Designing a minibinder against a putative acyl-CoA thioester hydrolase

The target is a putative acyl-CoA thioester hydrolase from Pseudomonadota.

Target sequence: MPAESEIRTIELILPEQANHYGTLFGGHALALMAKSAFVAAVRHADCAVVMARSDRVDFATPIRVGEMLELVARVARTGRSSMTVEVEATARSIGGAGARTALSGRFEMVAVDGQGRPRAVGTEVS

Starting binder sequence: GPSEEELRKNRRFFLKQNKKFIKQMAKQFNLSEEELEELKKGFAEMAEEFALMDAFLKAMGLSQ

The predicted pose of the binder on its target:
Amino acid sequence: MPAESEIRTIELILPEQANHYGTLFGGHALALMAKSAFVAAVRHADCAVVMARSDRVDFATPIRVGEMLELVARVARTGRSSMTVEVEATARSIGGAGARTALSGRFEMVAVDGQGRPRAVGTEVS
Amino acid sequence: GPSEEELRKNRRFFLKQNKKFIKQMAKQFNLSEEELEELKKGFAEMAEEFALMDAFLKAMGLSQ
Repeated sequence: MPAESEIRTIELILPEQANHYGTLFGGHALALMAKSAFVAAVRHADCAVVMARSDRVDFATPIRVGEMLELVARVARTGRSSMTVEVEATARSIGGAGARTALSGRFEMVAVDGQGRPRAVGTEVS
Repeated sequence: GPSEEELRKNRRFFLKQNKKFIKQMAKQFNLSEEELEELKKGFAEMAEEFALMDAFLKAMGLSQ
């Protein structure tokens, strides 16, 4: 089985990504988490993957324009064709208090072939 | 680099494979129309990046 993978991404929250209250759109926050999960799963499986579902997504605190968001995604569990990817996003205000967990989620990813059918994770090297 | 047709196919594949998930997220989090549009934009950007990344890695011989 392939080794578990961790992907770390840092995002600066720009005005274009926020609503008129200066808070990151929930949809964009979801997309950022999904992207991190996707990258982690692709690197782990070394093939195309699809996102099947999310189990526990938590918007713990609002994220505001000008904050730095660090997303860490890791493959916590690997099945035959599936992977559970856990994502935790830590927000940090410039000049403010320390980092805080702002988002977290768990995503089920499935390795797929060219027709979108499930395939086994962990291709053996010959 | 990758052909425009190859990129188009990769983008379409990615979006098709994740369409159900996008709908699930919109319902689960009761996203407004504006928030749903932002989620869709995020997946569209991801589709572009994924299409390019996959083709680039294949061209470089780095796919495993």

Every structure and effect described here comes from computational prediction, not measurement.

Problem: Estimate whether F21I, in the binder's first helix, improves, impairs, or maintains binding.

Solution: It is predicted to improve binding. Isoleucine keeps phenylalanine's contacts with target strand residues M51 and R53 but gives up S54 and F107, which the binder's Q28 and M25 pick up respectively. A smaller side chain may let its neighbours settle against the target. This variant becomes the template for further substitutions.

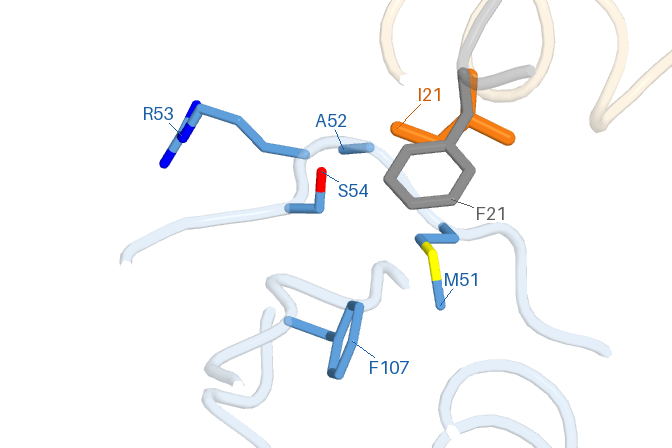
F21I, with the old side chain in gray, the new in orange, and target residues M51, A52, R53, S54 and F107 in blue. Throughout, dashed lines are the polar contacts of just the one model drawn; the text follows the consensus of the predictions, so the two can differ.

Problem: Is the binder worse than the template after Q28E, F29N and D54M?

Solution: No, it is predicted to bind better. E28 trades hydrogen bonds to target S54 for packing against R56. N29 still meets target L30, and its amide bonds to the V57 backbone. In the second helix, M54 reaches target A48, where aspartate had no lasting contact. No single substitution can be credited, and all three join the template.

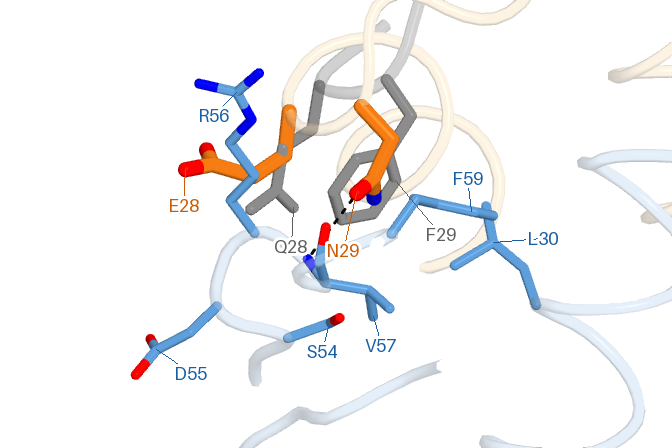
F29N and Q28E beside target L30, S54, R56 and V57.

Problem: How would you characterise the impact of R12E and E49Y on the bound state?

Solution: The modelled bound state is stabilised. Binder position 49 exchanges a salt bridge with target K35 for aromatic packing against F38, while position 12 has no stable target contact in either form. The tyrosine is a plausible cause, but it is not tested alone. Both substitutions are kept.

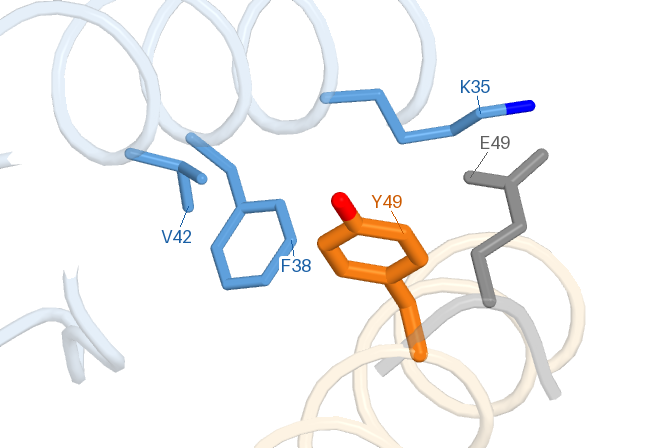
E49Y beside target K35, F38 and V42.

Problem: Estimate whether E28Q with L57S improves, impairs, or maintains binding.

Solution: The pair is expected to maintain binding. Q28 only grazes target R56, where glutamate packed, and S57 loses leucine's faint touch on target A48. These contacts seem to matter little. The template is unchanged.

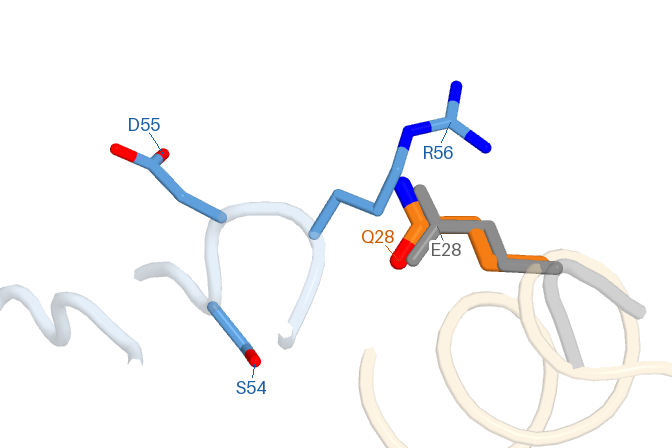
E28Q beside target S54, D55 and R56.

Problem: Is the binder worse than the template after E35K?

Solution: Yes, it is predicted to bind far worse. Early in the second helix, lysine still lies against target F25 but loses glutamate's hydrogen bond to the G26 backbone. This spot probably calls for a hydrogen bond acceptor, which lysine's side chain lacks. The template keeps E35.

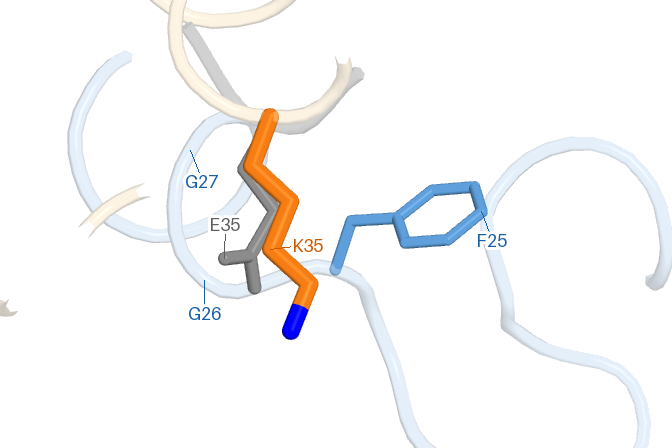
E35K beside target F25, G26 and G27.

Problem: What impact does I21W have on the bound state?

Solution: The modelled bound state is destabilised. Tryptophan gives up target A52 but adds A34, F107 and a hydrogen bond to S54, while binder E28 leaves target R56. Despite its wider reach, the ring may be too bulky to seat the helix well, as phenylalanine may have been. I21 stays.

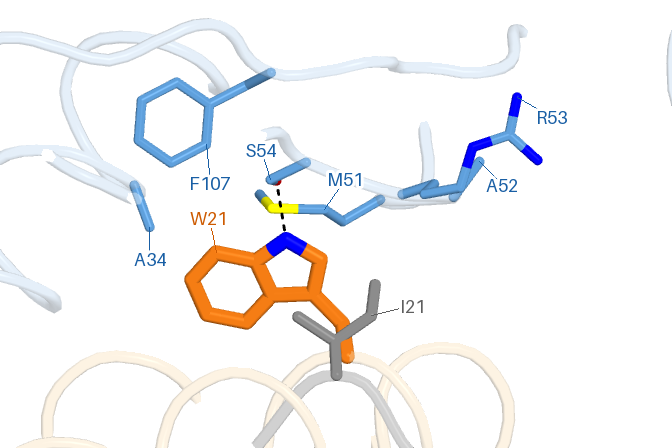
I21W among target A34, M51, R53, S54 and F107.

Problem: Estimate whether I21L with L39A improves, impairs, or maintains binding.

Solution: The pair is expected to impair binding greatly. L21 loses target A52. Binder L39 covered target G27, L30 and A31, whereas alanine reaches only G27. A gap in the hydrophobic packing is a likely cost, though the altered branching at 21 may contribute. Neither is kept.

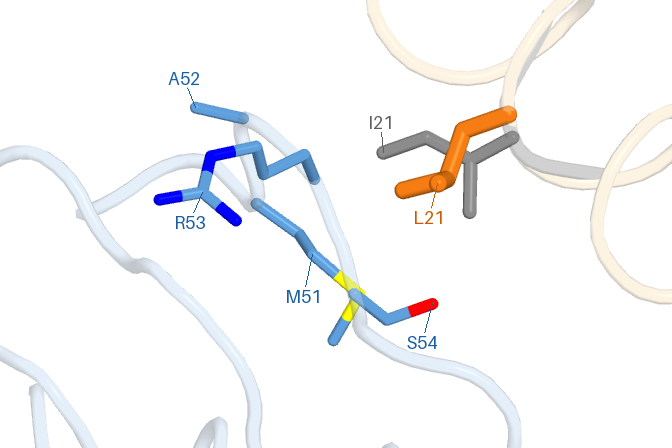
I21L beside target M51, A52, R53 and S54.

Problem: Is the binder worse than the template after Y49K and F50W?

Solution: Yes, it is predicted to bind worse. K49 abandons target F38 and puts a positive charge near target K35. Binder F50 rested against target A48, V49, V50 and V112, but tryptophan merely brushes the first two. Repulsion and poor fit may both play a part. The template stands.

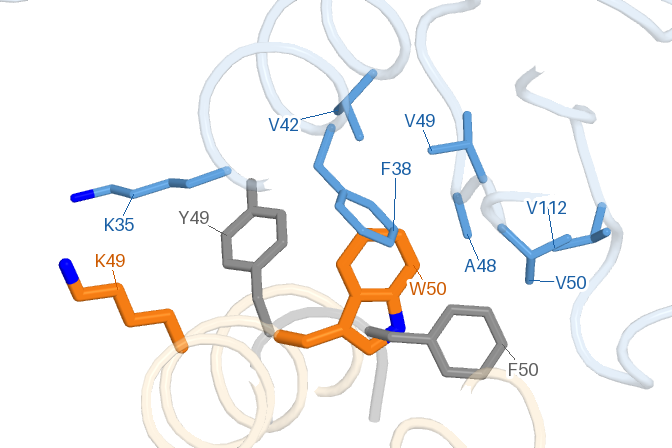
F50W and Y49K near target K35, F38, A48, V49, V50 and V112.

Problem: How would you characterise the impact of M46K on the bound state?

Solution: The modelled bound state is strongly destabilised. Methionine spans target helix residues A34, K35 and F38. Lysine retains only K35, a like charge, and the binder shifts on the target, suggesting that this site needs a nonpolar side chain. M46 stays.

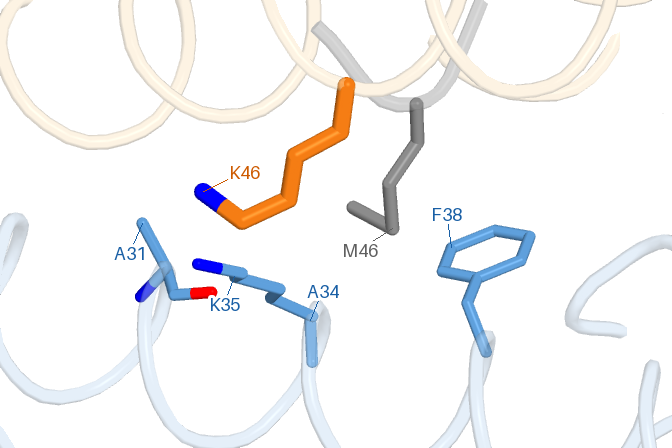
M46K beside target A31, A34, K35 and F38.

Problem: Estimate whether N18S with E35S improves, impairs, or maintains binding.

Solution: The pair is expected to improve binding. S18 loses only a marginal contact with target M51. S35 stays against target F25 and hydrogen bonds to the backbone of G27 as well as G26, while binder E38 gains a bond to target H28. A short hydroxyl seems to suit the start of this target helix, although its effect is not isolated. Both serines enter the template.

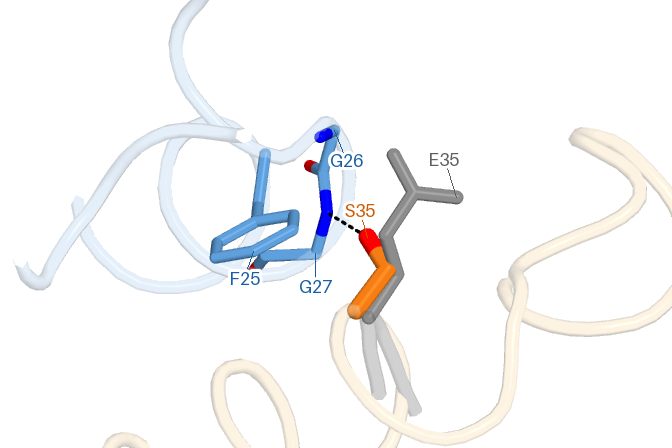
E35S beside target F25, G26 and G27.

Problem: Is the binder worse than the template after I21F, G42Y and M53I?

Solution: Yes, it is predicted to bind far worse. F21 again reaches target S54 and F107 but loses A52. Y42 sets a ring against target A31, which glycine scarcely met, and I53 swaps target C47 and A48 for F38. Phenylalanine was already the poorer choice at 21, but any of the three may contribute. All are dropped.

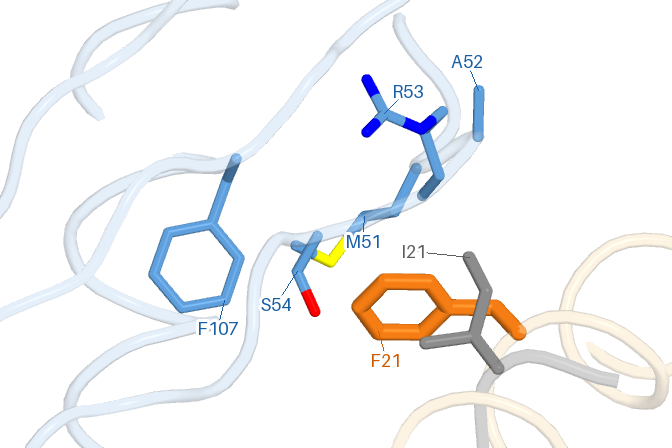
I21F beside target M51, A52, R53, S54 and F107.

Problem: What impact does G42W have on the bound state?

Solution: The modelled bound state is strongly destabilised. Tryptophan contacts target A31, A34, K35 and F38, far more than glycine did, yet binder S35 leaves target F25 and binder E38 loses its bond to target H28. The ring may wedge the facing helices apart. G42 stays.

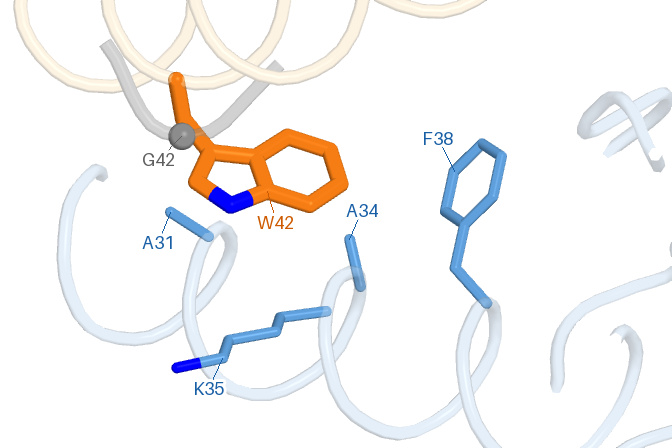
G42W beside target A31, A34, K35 and F38.

Problem: Estimate whether F13T with S35A improves, impairs, or maintains binding.

Solution: The pair is expected to impair binding greatly. T13 loses phenylalanine's contact with target loop residue G116. A35, lacking a hydroxyl, forfeits the bonds to target G26 and G27, and it also leaves F25. Either change could explain the decline, and neither is kept.

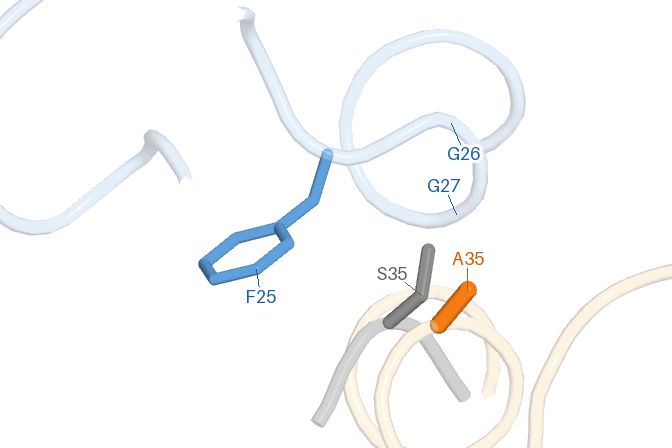
S35A beside target F25, G26 and G27.

Problem: Is the binder worse than the template after S35P and F50W?

Solution: Yes, it is predicted to bind far worse. Proline also forfeits serine's bonds to the target backbone. W50 gains a hydrogen bond to the backbone of target V49 and keeps V50, but loses A48 and V112. The new bond apparently cannot offset the combined losses. The template stands.

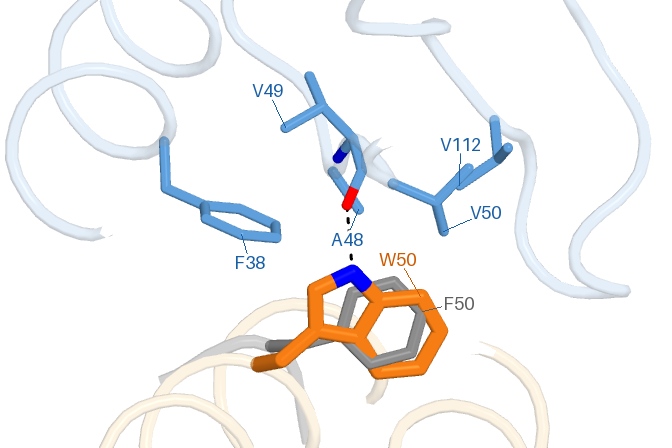
F50W among target F38, A48, V49, V50 and V112.

Problem: How would you characterise the impact of Q24E, E28D and G42S on the bound state?

Solution: The modelled bound state is destabilised. D28 forms a salt bridge with target R56, and S42 bonds to the backbone of target A31. However, E24 loses glutamine's bond to the target S54 backbone, and binder S35 and E38 slip off target F25. Losing the amide donor or crowding position 42 may outweigh the gains. None is kept.

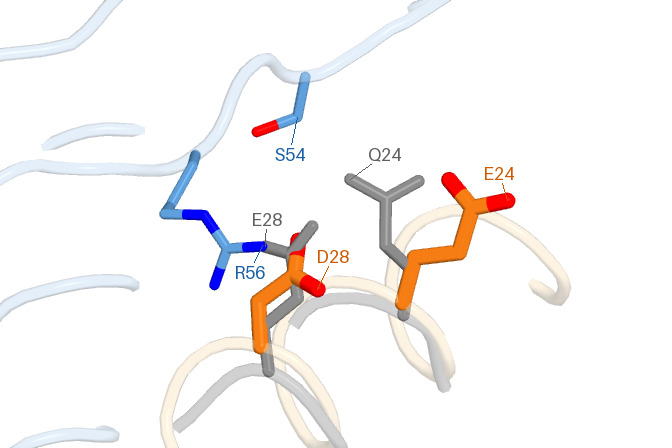
E28D and Q24E beside target S54 and R56.

Problem: Estimate whether E28Q with E34Q improves, impairs, or maintains binding.

Solution: The pair is expected to maintain binding. Q28 loosens the contact with target R56, while Q34 lies against target F25 as glutamate did. Neither negative charge appears essential. The template is unchanged.

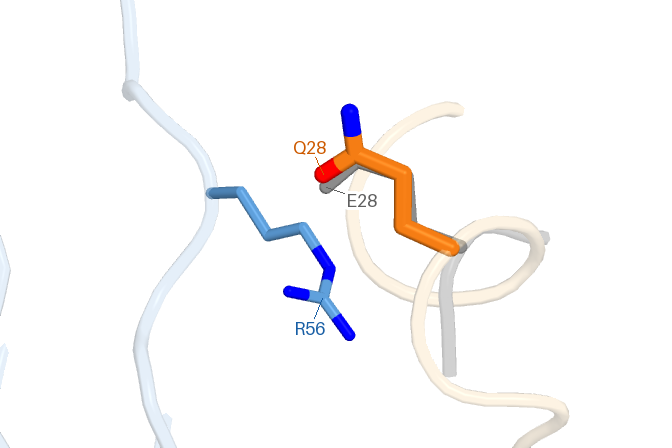
E28Q beside target R56.

Problem: Is the binder worse than the template after F50Y?

Solution: Yes, it is predicted to bind worse. Tyrosine holds target A48 but loses V49, V50 and V112. Its added hydroxyl probably fits poorly among these nonpolar valines. F50 stays.

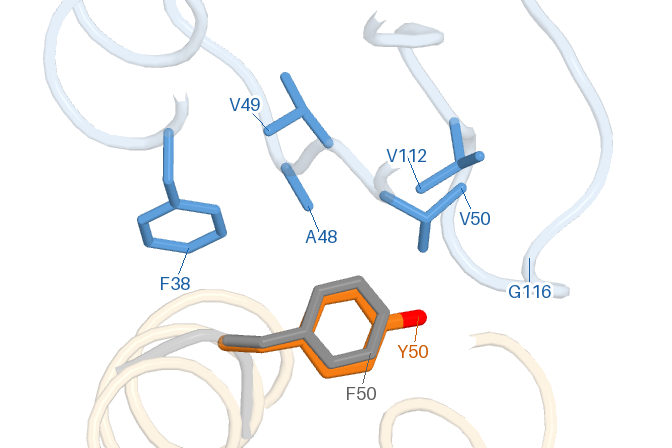
F50Y among target A48, V49, V50 and V112.

Problem: What impact do F50I and M54F have on the bound state?

Solution: The modelled bound state is destabilised. I50 leaves the target's valine patch for F38, and F54 keeps target A48 but loses D113 and G114. The binder shifts position, perhaps because neither replacement matches the shape it replaces. Both are dropped.

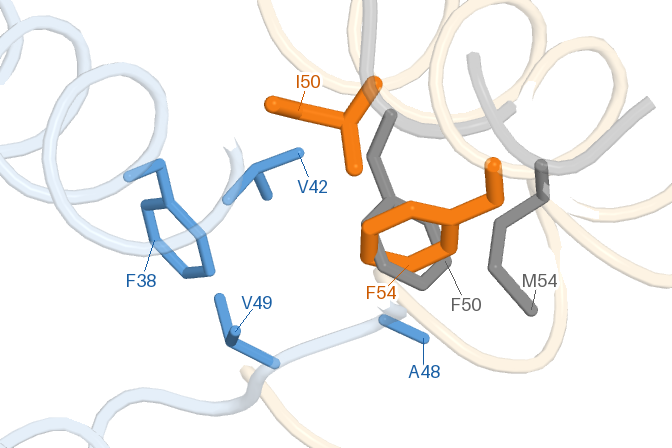
M54F and F50I near target F38, V42, A48 and V49, with the old binder laid onto the new pose.

The best design carries R12E, N18S, F21I, Q28E, F29N, E35S, E49Y and D54M, and is predicted to bind far better than the starting binder, with a confidently modelled interface.

Final sequence: GPSEEELRKNREFFLKQSKKIIKQMAKENNLSEESLEELKKGFAEMAEYFALMMAFLKAMGLSQ

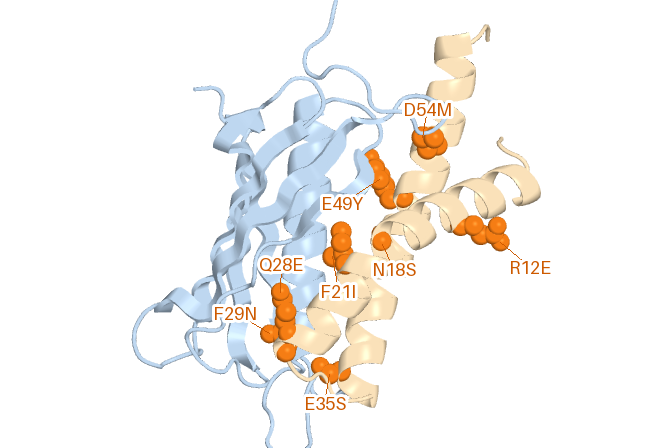
The whole final complex, with the target pale blue, the binder pale orange, and side chains that differ from the start as orange spheres.

Against this target, the predictions favor closely fitted nonpolar side chains: a compact isoleucine at binder position 21 against target M51 to R53, methionine at 46 against target A34, K35 and F38, and phenylalanine at 50 on the target's valine patch. They also favor a side chain at 35 that hydrogen bonds to the target backbone at G26 and G27, as serine does. Binder Q24, N29, L39, Y49 and M54 appear useful too, though the evidence comes only from combined substitutions, and positions 28 and 34 accept glutamate or glutamine.

The predictions disfavor aromatic rings at 21, bulk in place of G42, lysine at 35 or 46, and tyrosine at 50. Extra contacts alone are a poor guide, because a large side chain can touch more of the target while predicted binding falls.